The starting design was a nanobody modeled against the bacterial UPF0102 protein A2970_01120, with CDR1, CDR3 and several framework residues resting on a target helix, and the stretch at the end of CDR2 lying along a strand.

Target sequence: MSLYRKKTGNQGELDATVYLKGQGFSIIQKNYRTRFGEIDIVAEKNKTLYFIEVKTRSNDSKGKPYESINFYKLTHLKRASDMFLLQNNYKNYKLKLALISILRDRGEISFFDDLEI

Starting nanobody: QVQLVESGGGLVQAGGSLRLSCAASGRTSDIYMMAWFRRAPGKEREFVAAIAIDDGTTYYTDSVKGRFTISRDHAKNTVSLQMNSLRPEDTAVYYCAAESEDNQDERELASWGQGTRVTVSA

The two are predicted to dock like this:
Amino acid sequence: MSLYRKKTGNQGELDATVYLKGQGFSIIQKNYRTRFGEIDIVAEKNKTLYFIEVKTRSNDSKGKPYESINFYKLTHLKRASDMFLLQNNYKNYKLKLALISILRDRGEISFFDDLEI
Amino acid sequence: QVQLVESGGGLVQAGGSLRLSCAASGRTSDIYMMAWFRRAPGKEREFVAAIAIDDGTTYYTDSVKGRFTISRDHAKNTVSLQMNSLRPEDTAVYYCAAESEDNQDERELASWGQGTRVTVSA
Repeated sequence: MSLYRKKTGNQGELDATVYLKGQGFSIIQKNYRTRFGEIDIVAEKNKTLYFIEVKTRSNDSKGKPYESINFYKLTHLKRASDMFLLQNNYKNYKLKLALISILRDRGEISFFDDLEI
Repeated sequence: QVQLVESGGGLVQAGGSLRLSCAASGRTSDIYMMAWFRRAPGKEREFVAAIAIDDGTTYYTDSVKGRFTISRDHAKNTVSLQMNSLRPEDTAVYYCAAESEDNQDERELASWGQGTRVTVSA
């Protein structure tokens, strides 16, 4: 049994990291938690730092994952990203919020980086 | 180390089908995911499909869902991509990739193939 495969609640994040690395991203941090919120994945590509939410669903009965993101969740992701930047030096990087959507019953994975702050 | 060899690329008319294969050799026991990526001329490499080795779970990018099927071949370290209803926008070099449990490279998957060219003519 692989350590990467049997962690409760982390399978979507493992699948997302394979996707991201294949797309040319470097993984900086996983599961960054603060009192203001958490970031599932922090990744970097082309002097751009991405603060990424991973959304996994067994089906799409509640609409598509990007449709379920609301301002409350974006606010918490933004506040966690601000804390990350206070603790880590990424001067002159572009900053983006992003979503990776995984629909397991349809076998679908998508990346949405239009979630700019 | 793992070596990946793709095959099955070629020229096909729109609406046609093609089957790509990726054979893995070497230290294959730690591979937990195999995937296909593609790069069209002038574009960045993009995800196409992946399969988790232990439970067979498959993933697809939206534009190929319902047309492409990723699978593992019996008794071989081979992953295949069946591509049906091909469109001109599917034209690209298709790369096989693998990720292993012991890969500590934060920027790159454990292994990549050399790529196989698929050309879909109108």

All structures here were computed, so every effect on binding is a prediction, not a measurement. Numbering runs sequentially along each chain and follows no antibody scheme.

Binder Y32, M33, E99 and L109 gathered around V18 on the target helix. On either side, binder Y59 hydrogen-bonded to target D15, and E99 formed a salt bridge with target K21.

## Mutant 1: N103Q

N103Q in CDR3 was predicted to diminish binding. The asparagine had only grazed target Y4 and K21, yet lengthening it by one methylene left the complex without a reliable pose. Such light contacts do not explain the result. The starting design remained the current lead.

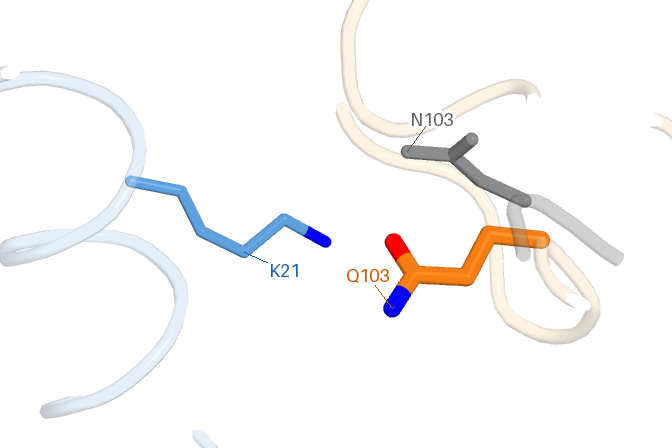
N103Q near target K21, with the old side chain gray, the new one orange and the target blue. Throughout, dashed lines are the polar contacts of just the one model drawn; the discussion ignores those that don't recur across predictions.

## Mutant 2: Y32Q and N103E

Pairing Y32Q in CDR1 with N103E in CDR3 gave a predicted loss, and neither was kept. Y32 had rested against target V18, and the mutant could not be placed with confidence. Removing the ring may have cost hydrophobic packing, although the new charge at 103 could also be responsible.

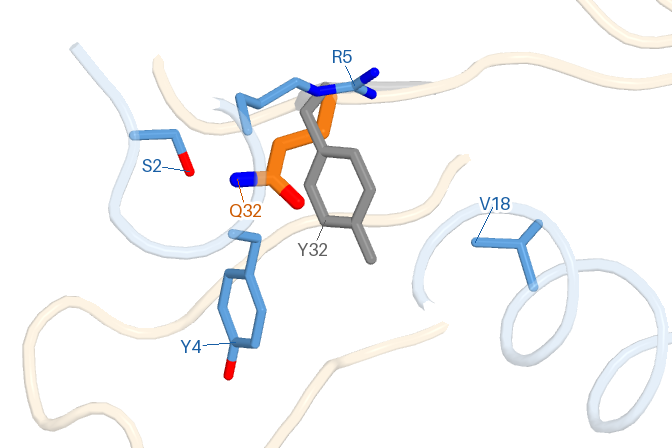
Y32Q with target S2, Y4, R5 and V18.

## Mutant 3: Y59F and E106S

Y59F in CDR2 and E106S in CDR3 were together predicted to boost binding greatly, making this the current lead. Without its hydroxyl, residue 59 lost the hydrogen bond to target D15, but it still lay against target D15, I102 and I109 and added R104 and G107. Binder residue 106 traded a backbone hydrogen bond with target I27 for one with K21.

Binder N103 also replaced D105 as a backbone partner of target K21, and binder Y32 reached target L14. Broader packing or a resettled CDR3 could account for the gain.

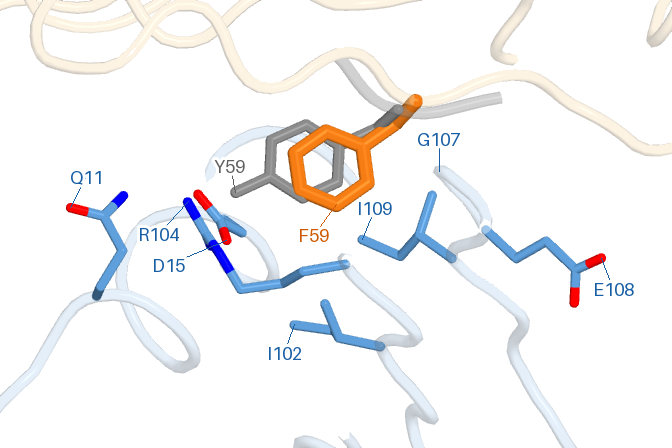
Y59F among target D15, I102, R104, G107 and I109.

## Mutant 4: Q104D

The CDR3 change Q104D was predicted to be damaging and was dropped. Glutamine had touched target L14 and bonded to target K21 through its backbone, while the shorter, charged aspartate held no lasting contact. Binder N103 and S106 lost their bonds to K21 too, suggesting that the loop had shifted.

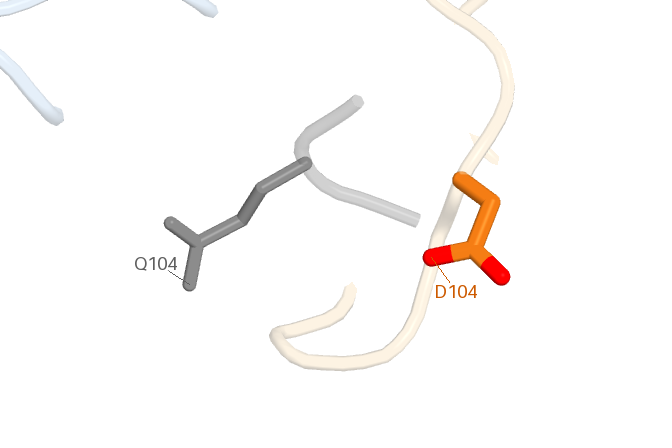
The Q104D change in the binder.

## Mutant 5: E99D and R107S

E99D with R107S, both in CDR3, was predicted to destabilize the complex, so the current lead stood. D99 preserved the salt bridge to target K21 but no longer reached V18, while S107 touched target S26 as arginine had. The shorter acid's lost packing is a plausible cause, though the changes were not separated.

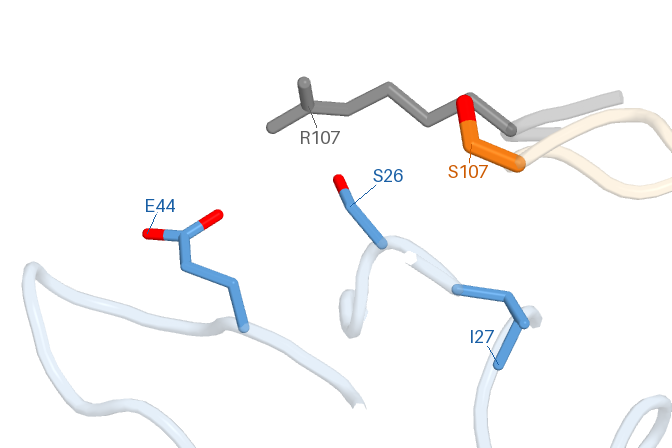
R107S beside target S26, I27 and E44.

## Mutant 6: M33W and D54W

A predicted loss followed M33W in CDR1 and D54W in CDR2, and both were discarded. W33 met target D15 and V18 just as methionine had, and W54 found no steady partner where aspartate had brushed target Q11. The extra bulk brought no new contacts, and binder Q104 came away from target L14.

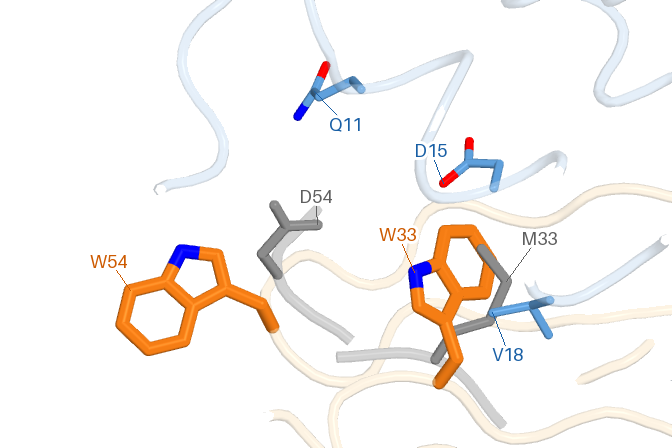
M33W and D54W with target Q11, D15 and V18.

## Mutant 7: A52R and I53W

A52R and I53W in CDR2 were predicted to be advantageous as a pair, and both entered the current lead. Alanine had made no steady contact, whereas R52 reached target Q11 and formed a salt bridge with D15. Binder Y32 gained a hydrogen bond to that same aspartate, while binder D55 and T57 let go of target R104.

Residue 53 had no lasting target contact before or after. That makes the new charge pair the likelier explanation, although A52R was never tested alone.

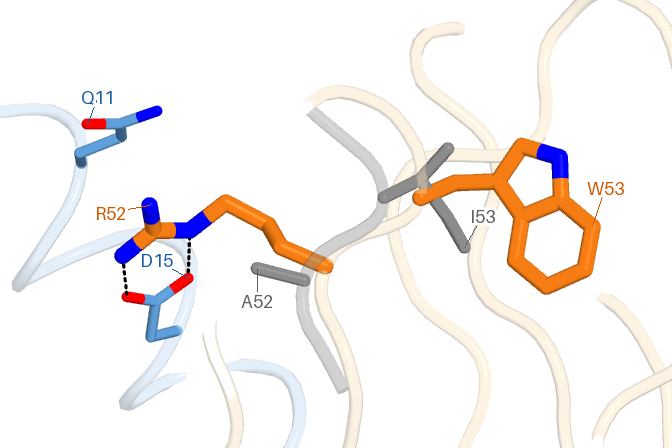
A52R and I53W with target Q11 and D15.

## Mutant 8: M33V

On its own, M33V in CDR1 was predicted to diminish binding, and methionine stayed. Valine kept the contact with target V18 but lost the one with D15. A short, branched side chain probably cannot span these neighboring helical turns as flexible methionine can.

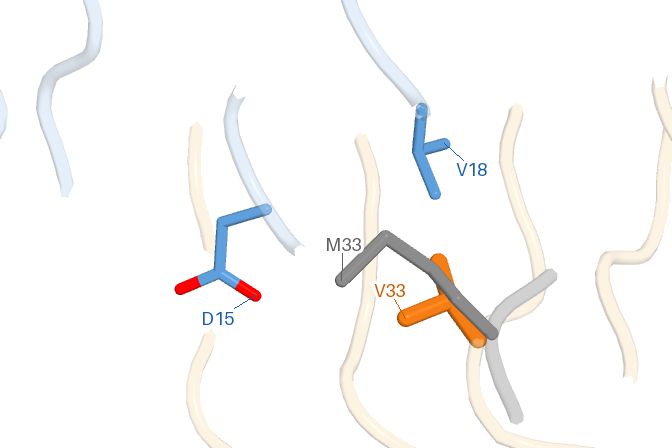
M33V facing target D15 and V18.

## Mutant 9: R107F and L109W

The CDR3 changes R107F and L109W produced a large predicted loss and were not retained. R107 had lain against target S26, and L109 against target V18, K21 and G22. No dependable pose emerged with the aromatics. Glycine lets a partner approach a helix closely, so tryptophan may have lacked room there.

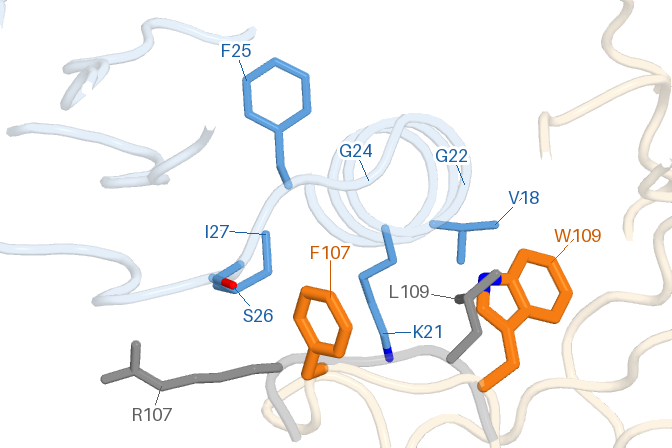
R107F and L109W near target V18, K21, G22 and S26.

## Mutant 10: E99Y

E99Y in CDR3 was predicted to destabilize the complex severely, leaving the current lead unchanged. Glutamate had both touched target V18 and paired with K21. Tyrosine is bulkier and cannot form that salt bridge, which may be why the mutant had no convincing placement.

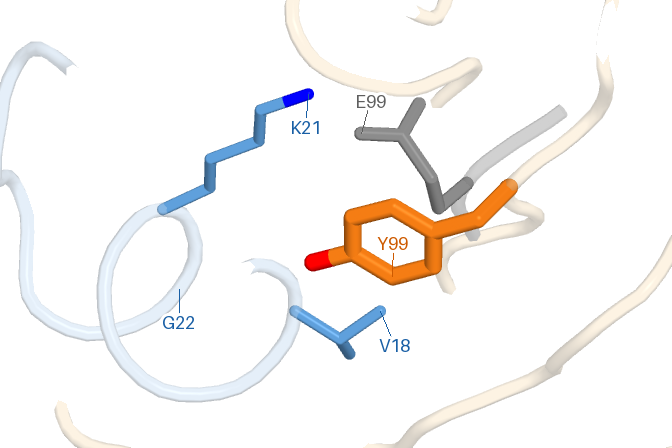
E99Y with target V18, K21 and G22.

## Mutant 11: R107S and L109H

Combining R107S and L109H in CDR3 was predicted to be highly damaging, and both were set aside. The model was too uncertain to show what became of the contacts with target S26 and the helix. Polar histidine seems a poor substitute for leucine beside target V18, but R107S may have contributed.

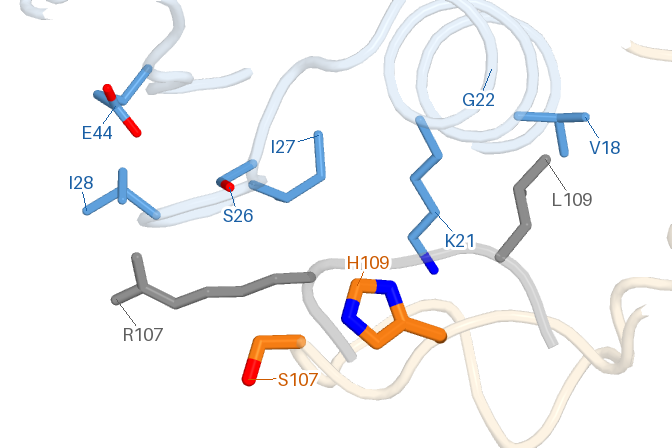
L109H and R107S near target V18, K21, G22 and S26.

## Mutant 12: F59R

F59R in CDR2 was predicted to stabilize the complex and was carried forward. Phenylalanine had simply leaned on target D15 and I102. Arginine made a salt bridge with D15 while touching target I102 and G107, and binder R52 gained a hydrogen bond to target Q11. Arginine probably suits this spot because its hydrocarbon stem can pack while its charged tip meets the acid.

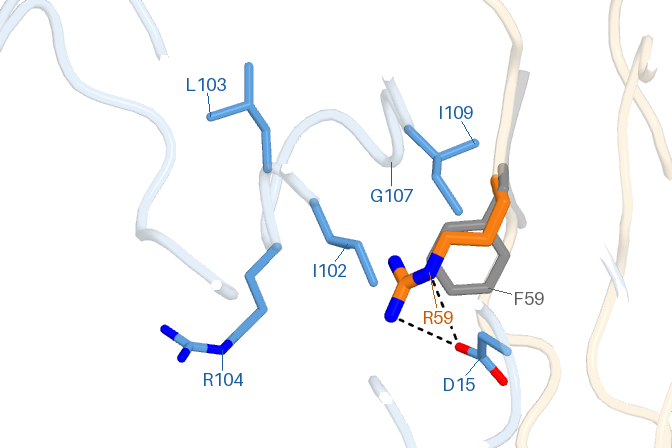
F59R among target D15, I102, G107 and I109.

## Mutant 13: R59Y and E99A

R59Y in CDR2 with E99A in CDR3 was predicted to diminish binding sharply, so R59 and E99 stayed. Tyrosine still hydrogen-bonded to target D15 and alanine still touched target V18, but their predecessors' salt bridges to D15 and K21 were gone. Binder Y32 also lost its bond to D15. Removing both charge pairs likely mattered, though their shares are unknown.

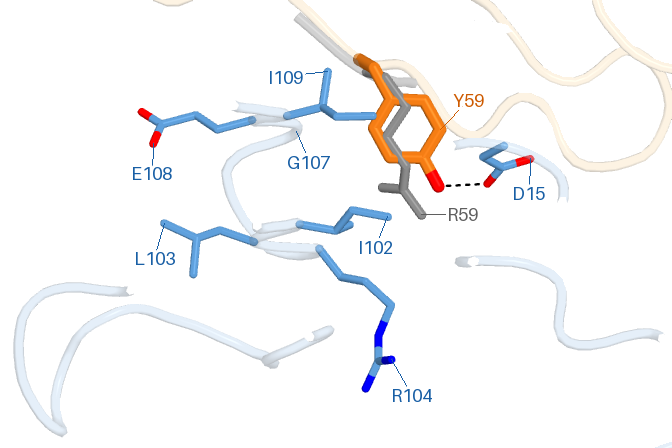
R59Y with target D15, I102 and I109.

## Mutant 14: L109I

L109I in CDR3 brought a steep predicted loss and was dropped. Leucine had fitted against target V18, K21 and G22, whereas its isomer yielded no trustworthy pose. Isoleucine is similarly hydrophobic but branches closer to the backbone, so shape appears to matter here, consistent with the tryptophan and histidine mutants.

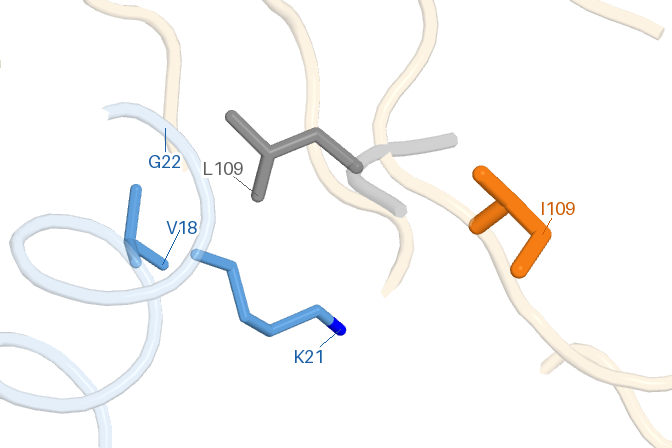
L109I beside target V18, K21 and G22.

## Mutant 15: R52G and N103S

R52G in CDR2 plus N103S in CDR3 was predicted to be very damaging, and the current lead held. R52 had engaged target Q11 and D15, and the N103 backbone had bonded to target K21. The mutant's placement was uncertain. Losing the arginine side chain is an obvious suspect, but the earlier mutants at 103 also fared poorly.

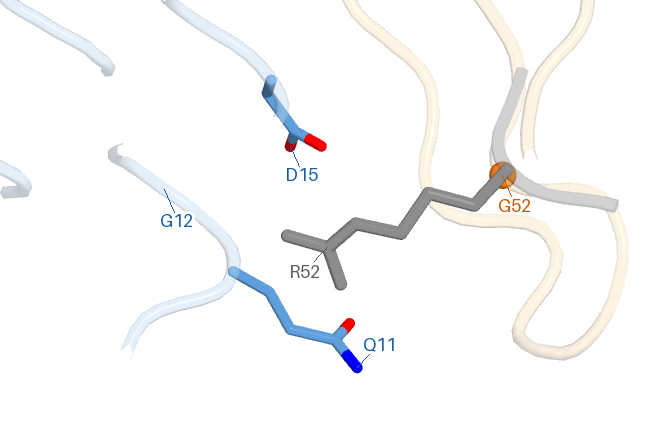
R52G near target Q11, G12 and D15.

## Mutant 16: E108W

The CDR3 change E108W was predicted to destabilize the complex strongly and was not kept. Binder E108 had made only glancing contact with target K21, yet no reliable pose was found with tryptophan. The contacts do not account for so large an effect.

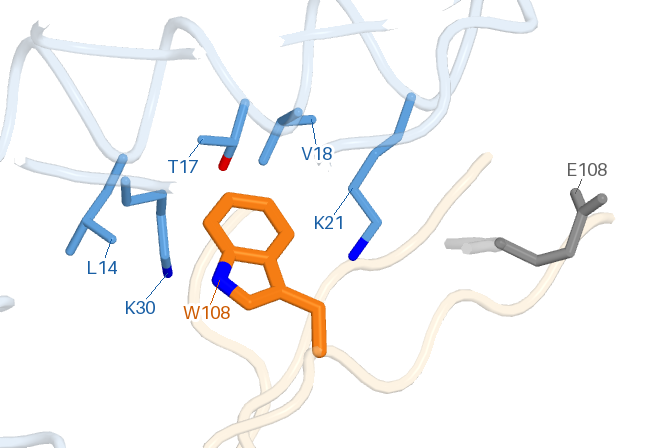
E108W with target L14, T17, V18, K21 and K30.

## The final design and what the target favors

Mutant 12 was the best overall, with a large predicted gain over the start. It differed from the start by A52R, I53W, Y59R and E106S.

Final nanobody: QVQLVESGGGLVQAGGSLRLSCAASGRTSDIYMMAWFRRAPGKEREFVAAIRWDDGTTRYTDSVKGRFTISRDHAKNTVSLQMNSLRPEDTAVYYCAAESEDNQDSRELASWGQGTRVTVSA

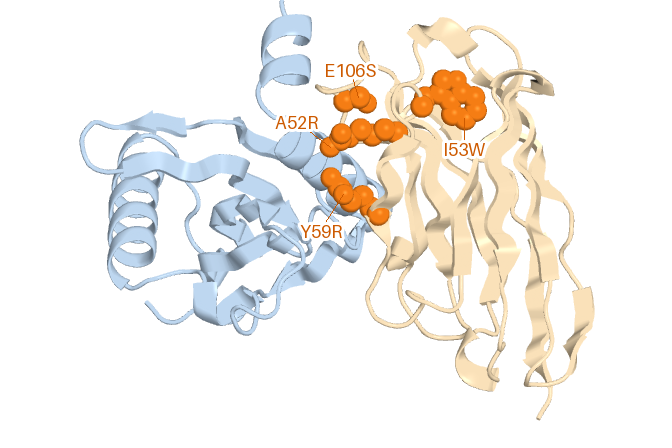
The final complex, with the target pale blue, the binder pale orange and side chains that differ from the start as orange spheres.

The predictions favored a binder that matched the charges on either side of target V18: arginines at binder 52 and 59 for target D15, and glutamate at 99 for target K21. Around V18 itself, they favored aromatic Y32, flexible M33 and specifically leucine at 109. The backbones of binder N103 and S106 also held target K21.

The confidently modeled final interface kept a set of framework contacts that were never varied. Binder F37, R45, F47 and W112 met the helix around target Y19, G22 and Q23, and the binder Y60 backbone paired with target G107 and I109.

On the binder, the predictions argued against shortening or neutralizing E99, reshaping L109, or swapping M33 for something shorter or bulkier, though some of that evidence came from paired changes. They also favored leaving CDR3 residues N103, Q104 and E108 alone, since even a light contact did not mean a position was free to change.